A minibinder against a RelE/ParE family toxin

The target was a bacterial RelE/ParE family toxin from a type II toxin-antitoxin system.

Target sequence: MRRPTEWTNEFYLEDDGTSPVEEFLGSLDLKTRARFCWSMEQLRLRNVQAQEPLVRHLEGELWELREESRTNIYRIIYFFFTGRRIVFLHGFQKKPKRRRARSLKLPDDGI

Starting binder sequence: SKLKEFLEDAFESSGMSPKKWAYKVLRALARQMAKFLEDYSREEKIERYESFTRRFFANFIDDPEEVEEDVNELVKLFKELMDE

Co-folded model of the target and the binder:
Amino acid sequence: MRRPTEWTNEFYLEDDGTSPVEEFLGSLDLKTRARFCWSMEQLRLRNVQAQEPLVRHLEGELWELREESRTNIYRIIYFFFTGRRIVFLHGFQKKPKRRRARSLKLPDDGI
Amino acid sequence: SKLKEFLEDAFESSGMSPKKWAYKVLRALARQMAKFLEDYSREEKIERYESFTRRFFANFIDDPEEVEEDVNELVKLFKELMDE
């Protein structure tokens, strides 16, 4: 029997049954988590046809899902498997570029 | 490459070295490939995992002997996962 044409979103699970991506999403504020849930659904619907700025190709079947808020940049890496599976592996918050030494130090030069 | 750029960004952001990130990702991939490639023979699964793993390390490791050491370690893990 042929598989349905519908793709599935799946979370990689470690031996203890926990998901690194699920834990990562749980650490985010509700608005950002909702944005990721929406973006994962868009990825499922577009599948291999998803393009920038939603996703970026890394290597072979390995990709990154991209989200941003005002000051925060987030990434989740995922992999395409046979059987129309999208498996989310790990996520992290990307730090902004470090500010230069002339940087915005707080005004503590009490005069 | 885009993978090299990702690894550099992840290092700047997390302090986790490219090799540590590679192991983190490739261990997760080993578990998923062992689970999801059930229609492939054992030899085909090993070849696919080994090939991807070698390409992954080659993005940021210049020494071919170091690449093969890391590949062999992860392929050993993959074989153990398939035998469980």

All structures and binding effects described here were predicted rather than measured, and experiments might show something different.

The first candidate carried A28->S in the binder's second helix, where alanine had rested against the target's Y12. The edit was predicted to diminish binding greatly. Serine still touched Y12, but the binder shifted and its E5 lost a salt bridge to the target's R56. A hydroxyl was probably a poor fit for this nonpolar contact.

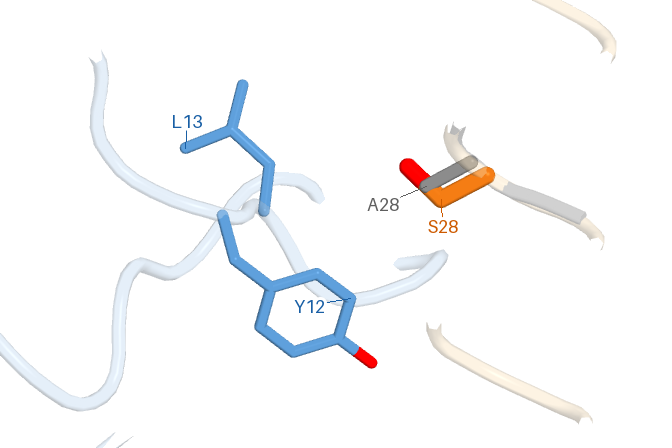
A28->S near the target's Y12 and L13, with the old binder laid onto the new pose, the old side chain gray, the new one orange and target residues blue. Throughout, dashed lines are the polar contacts of just the one model drawn; a bond that most other predictions lack is treated as absent in the text.

The next candidate combined L29->F + Q32->R + L37->R + F56->L. L29 had packed against the target's F79 and F81, and Q32 against its Y12, F81 and V87, while L37 and F56 only grazed its T82 and L62, respectively. The set was predicted to be very damaging. No reliable bound arrangement emerged, so contacts could not explain the loss or assign it to one edit.

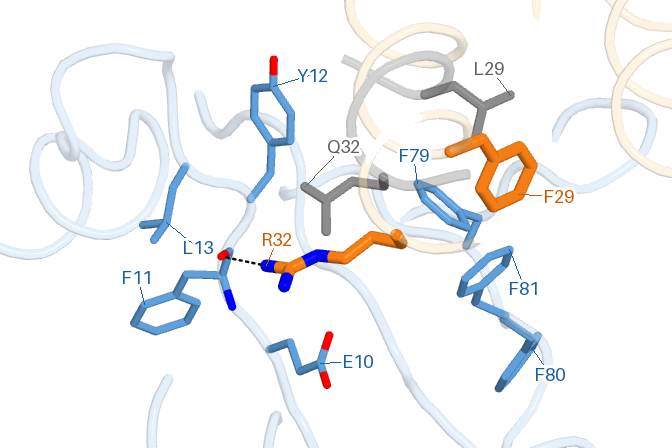
Q32->R and L29->F beside the target's Y12, F79 and F81.

W21->F reduced the size of a second-helix aromatic residue that had lain against the target's H90 and F92. This was predicted to diminish binding. Phenylalanine kept H90 and reached the target's I77 but gave up F92, and the binder's L29 lost touch with the target's F81. The smaller ring may have covered this surface less fully.

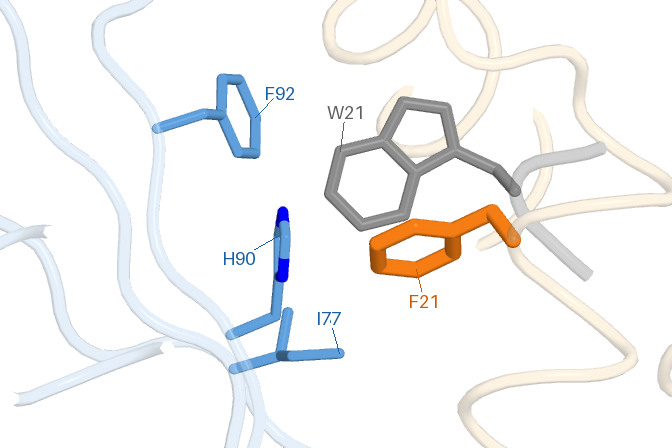
W21->F with the target's I77, H90 and F92.

In the first helix, S13->D replaced a serine that had touched the target's F92 and hydrogen-bonded to the backbone of its K95. The edit was predicted to be severely damaging. Aspartate lay against K95 but made neither original interaction. The site probably suited a small neutral hydroxyl, which can donate a hydrogen bond and sheds water more easily than a carboxylate.

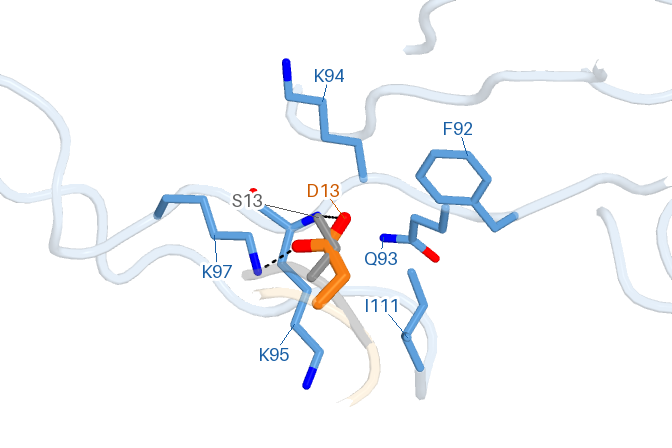
S13->D alongside the target's F92, Q93, K94 and K95.

Another candidate brought together E5->I + E12->D + R31->E + F36->L. E5 had formed a salt bridge with the target's R56, and E12 had brushed its K95. R31 had met the target's Y12 and paired with its D15, while F36 lay on its F81 and R85. The combination was predicted to diminish binding sharply, leaving the starting sequence as the best design so far. The binder could not be placed with confidence. Removing two charge pairs and putting an acid near D15 plausibly contributed, although no edit was isolated.

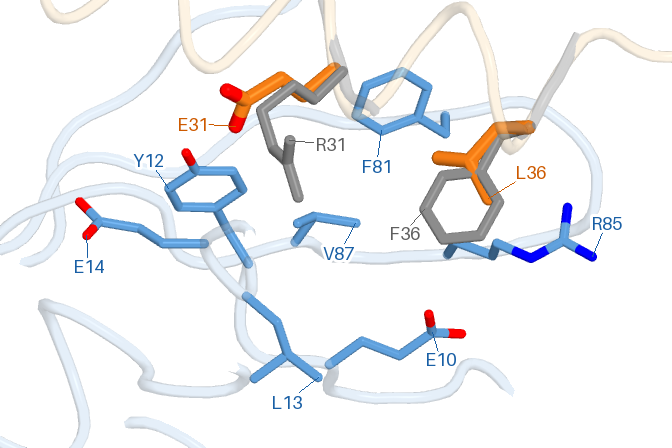
F36->L and R31->E laid onto the earlier design's pose, near the target's Y12, E14, F81 and R85.

The starting design then received F6->Y + W21->F + A28->M + R31->K. F6 had sat among the target's L58, I77 and F92, and W21 against its H90 and F92. A28 and R31 had both touched the target's Y12, with R31 also bridging to its D15. Together the edits were predicted to boost binding, and all four were carried forward in the best design so far.

Y6 retained the old contacts and added the target's E64, while M28 stretched from the target's Y12 to its L89. F21 again traded F92 for I77, and K31 kept only the salt bridge. Broader packing at binder positions 6 and 28 may have supplied the gain, but the credit could not be divided. Since W21->F had been unfavorable alone, its presence in this set did not show that it helped.

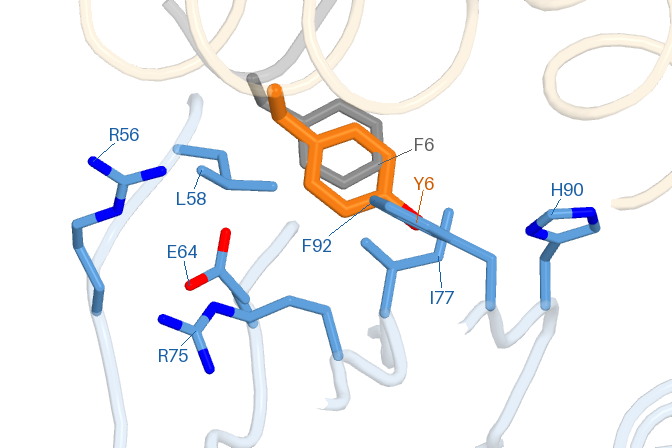
F6->Y among the target's L58, E64, I77 and F92.

On this background came K2->R + L3->F + F52->M + F56->V. K2 and L3 had touched the target's R56 and L58, respectively. In the third helix, F52 had covered the target's E59, L62 and F79, and F56 had met its L62. The candidate was predicted to be highly damaging. Although F3 touched more of the target, M52 lost F79, V56 lost L62, and R2 sat close to the like-charged R56. The binder's L29 and Q32 also came away from the target's F81. Removing both third-helix rings may have loosened the hydrophobic interface, though the other edits could have contributed.

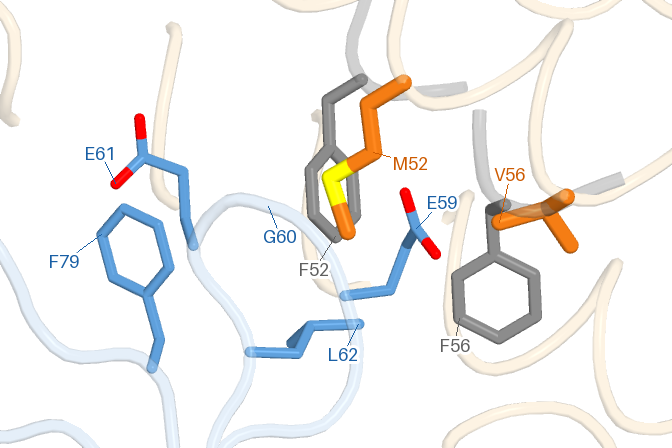
F52->M and F56->V facing the target's E59, G60, L62 and F79.

E5->W put a large aromatic group in place of the glutamate paired with the target's R56. It was predicted to diminish binding substantially. Tryptophan found no stable partner, and the binder's neighboring Y6 left the target's I77 and F92 while gaining contact with R56. The salt bridge had probably helped to seat the first helix.

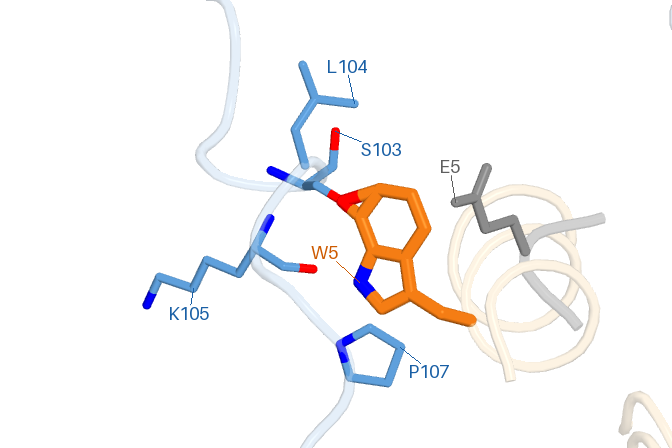
E5->W with the target's S103, L104, K105 and P107, the old binder laid onto the new pose.

F36->H altered a binder residue whose ring had lain on the target's F81 and R85 and whose backbone hydrogen-bonded to its T82. The edit was predicted to be tolerated, with little change in binding, and was not retained. Histidine preserved the backbone bond and the R85 contact but lost F81, suggesting that this position did not need a strongly hydrophobic ring.

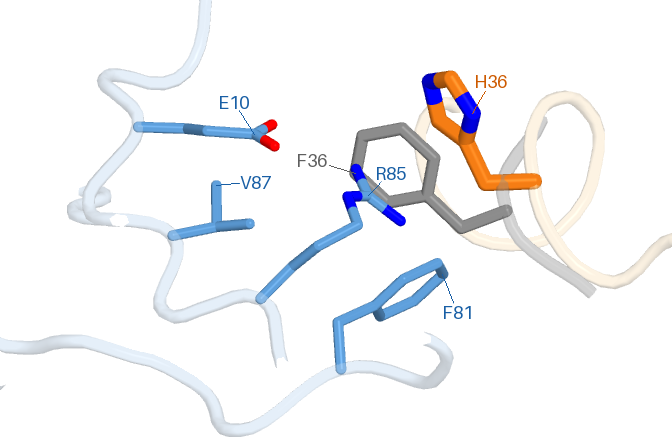
F36->H near the target's F81, R85 and V87.

K31->L removed the binder charge that had paired with the target's D15. This was predicted to be very damaging. Leucine made no lasting contact, and the binder adopted a different pose. Since arginine and lysine had both formed the salt bridge, a positive charge here may have helped to orient the second helix.

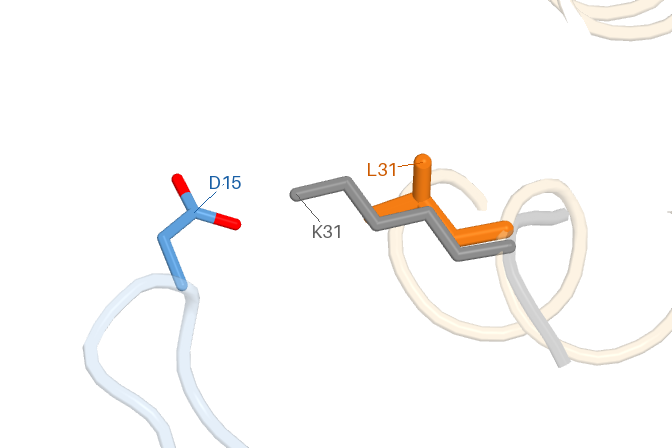
K31->L and the target's D15, with the old binder laid onto the new pose.

L29->I moved the branch point of a side chain that had rested on the target's F79 and F81. The edit was predicted to be advantageous and became part of the best design so far. Isoleucine kept F79 and exchanged F81 for the target's L89, while the binder's E12 gained a backbone hydrogen bond to the target's K95. With size and hydrophobicity nearly unchanged, a better match of shape was the likely reason.

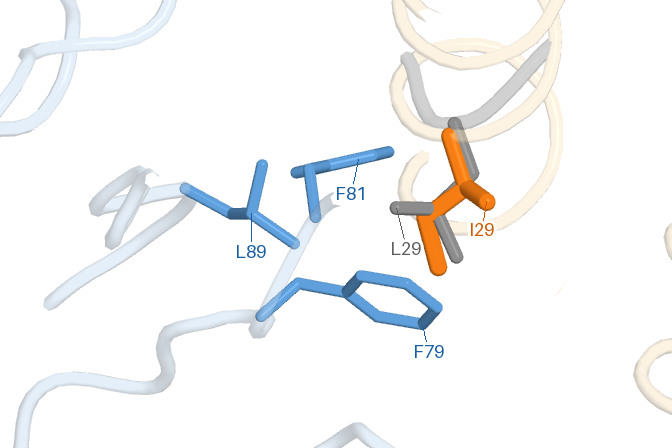
L29->I against the target's F79, F81 and L89.

K2->M replaced a lysine that by now both touched the target's R56 and formed a salt bridge with its E52. Binding was predicted to stay about the same, and lysine was kept. Methionine lay against the target's R56 and L58, so added nonpolar contact may have offset the missing charge pair.

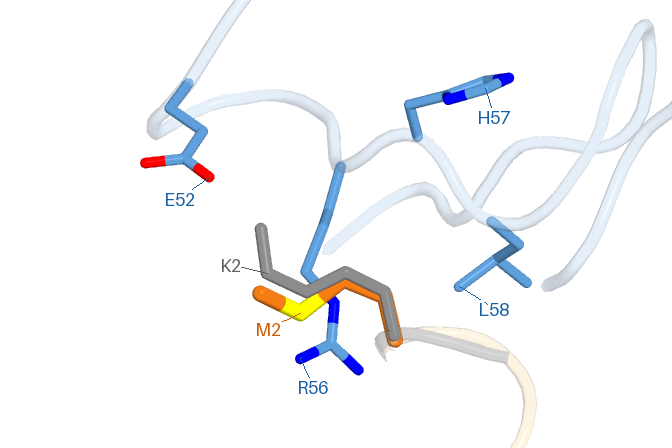
K2->M beside the target's E52, R56 and L58.

A further candidate carried L3->I + E12->F + F52->L + F56->H. L3 had touched the target's L58, and E12 had made the backbone bond to its K95. F52 had covered the target's E59, L62 and F79, with F56 also on L62. These edits were predicted to diminish binding severely. There was no dependable pose from which to read a cause, although this set, like an earlier damaging one, replaced the binder's F52 and F56 together.

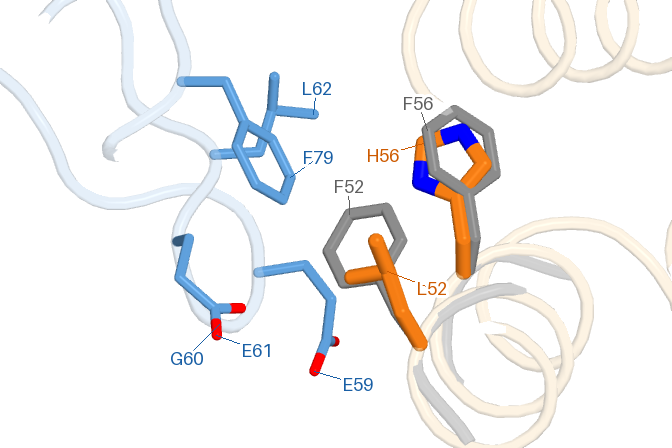
F52->L and F56->H laid onto the earlier design's pose, near the target's E59, L62 and F79.

L3->R introduced a charge where leucine had packed against the target's L58. It was predicted to be damaging. Arginine hydrogen-bonded to the backbone of L58 and formed a salt bridge with the target's E59, but the binder's K2 and E5 lost their bridges to the target's E52 and R56. The new polar contacts apparently did not repay the loss of existing ones.

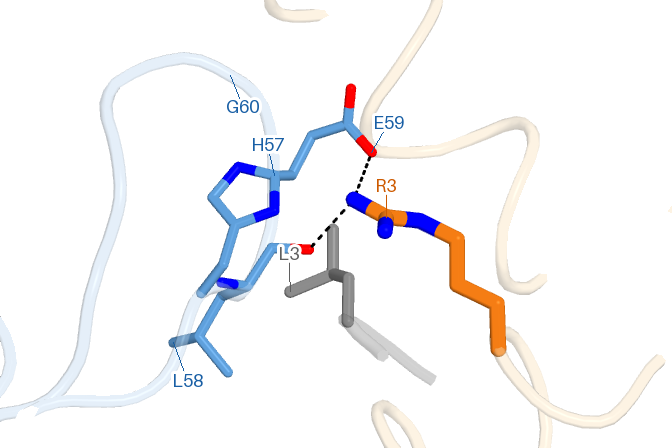
L3->R by the target's L58 and E59, with the old binder laid onto the new pose.

I29->K placed lysine at the binder position that had contacted the target's F79 and L89. The edit was predicted to diminish binding greatly. Lysine paired with the target's E61 instead, the pose shifted, and the binder's K2 and L3 lost contacts. As leucine and isoleucine had both packed here, the likely cost was putting a charge against a hydrophobic patch.

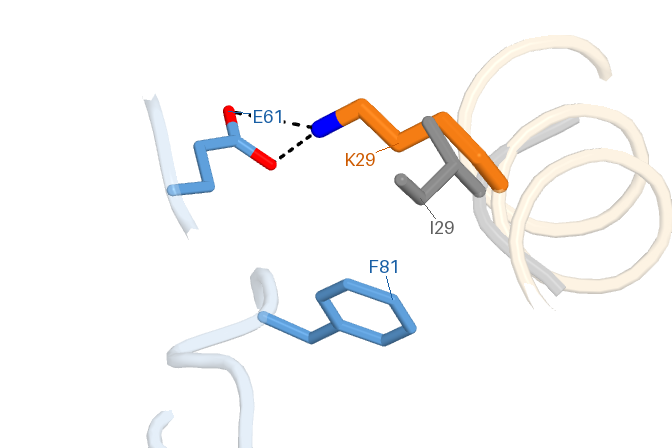
I29->K with the target's E61 and F81, the old binder laid onto the new pose.

K2->R, this time alone, changed the lysine that paired with the target's E52 and touched its R56. It was predicted to be tolerated, without a clear gain, and was not adopted. Arginine reproduced both contacts, which suggested that it had not been the main problem in the earlier combination containing it.

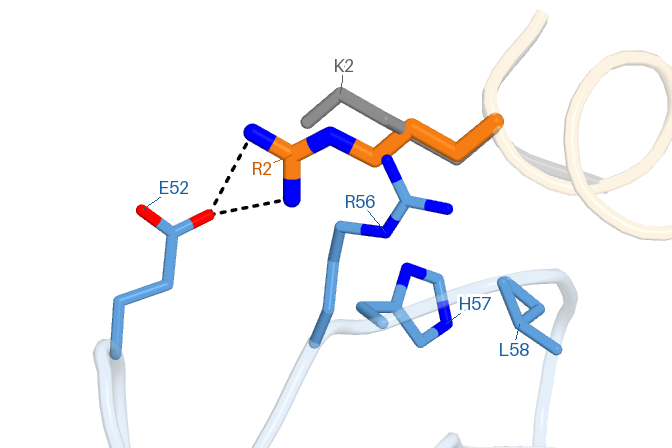
K2->R near the target's E52, R56 and L58.

The best design overall carried F6->Y + W21->F + A28->M + L29->I + R31->K. Its interface was modelled with confidence, and it was predicted to bind better than the starting design.

Final binder sequence: SKLKEYLEDAFESSGMSPKKFAYKVLRMIAKQMAKFLEDYSREEKIERYESFTRRFFANFIDDPEEVEEDVNELVKLFKELMDE

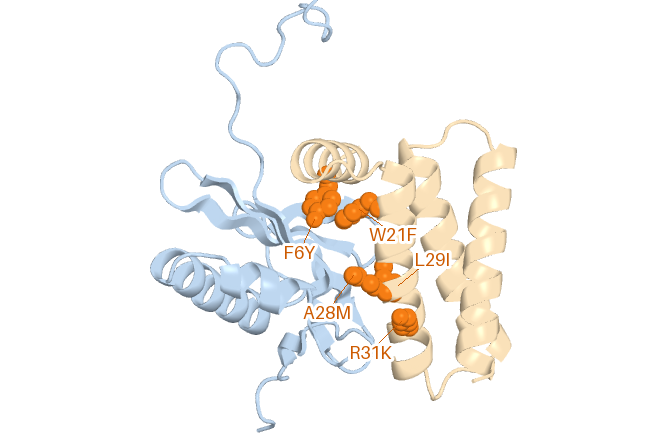
The final complex, with the target pale blue, the binder pale orange and side chains that differ from the start shown as orange spheres.

The predictions favored a binder that covered the hydrophobic face of the target's strands, including L58, L62, I77, F79, F81, L89 and F92. On the binder, this meant an aromatic residue at position 6 and a branched nonpolar one at 29, preferably isoleucine. Position 28 suited a nonpolar residue, although methionine there, like tyrosine at 6, was supported only in combination. Position 21 held an aromatic ring, with tryptophan preferred in the only direct comparison. Phenylalanines at 52 and 56 appeared worth keeping, on the evidence of combined edits.

Around that core, the predictions favored glutamate at binder position 5 for the target's R56, serine at 13 beside the target's backbone, and a positive residue at 31, although its bridge to the target's D15 was not among the final contacts. Binder position 2 accepted lysine, arginine or methionine, and position 36 phenylalanine or histidine. The edits to avoid were those that put a charge at 3, 13 or 29, serine at 28, or a hydrophobic residue at 5 or 31. At positions 3 and 29, even a new salt bridge did not make up for the contacts it displaced.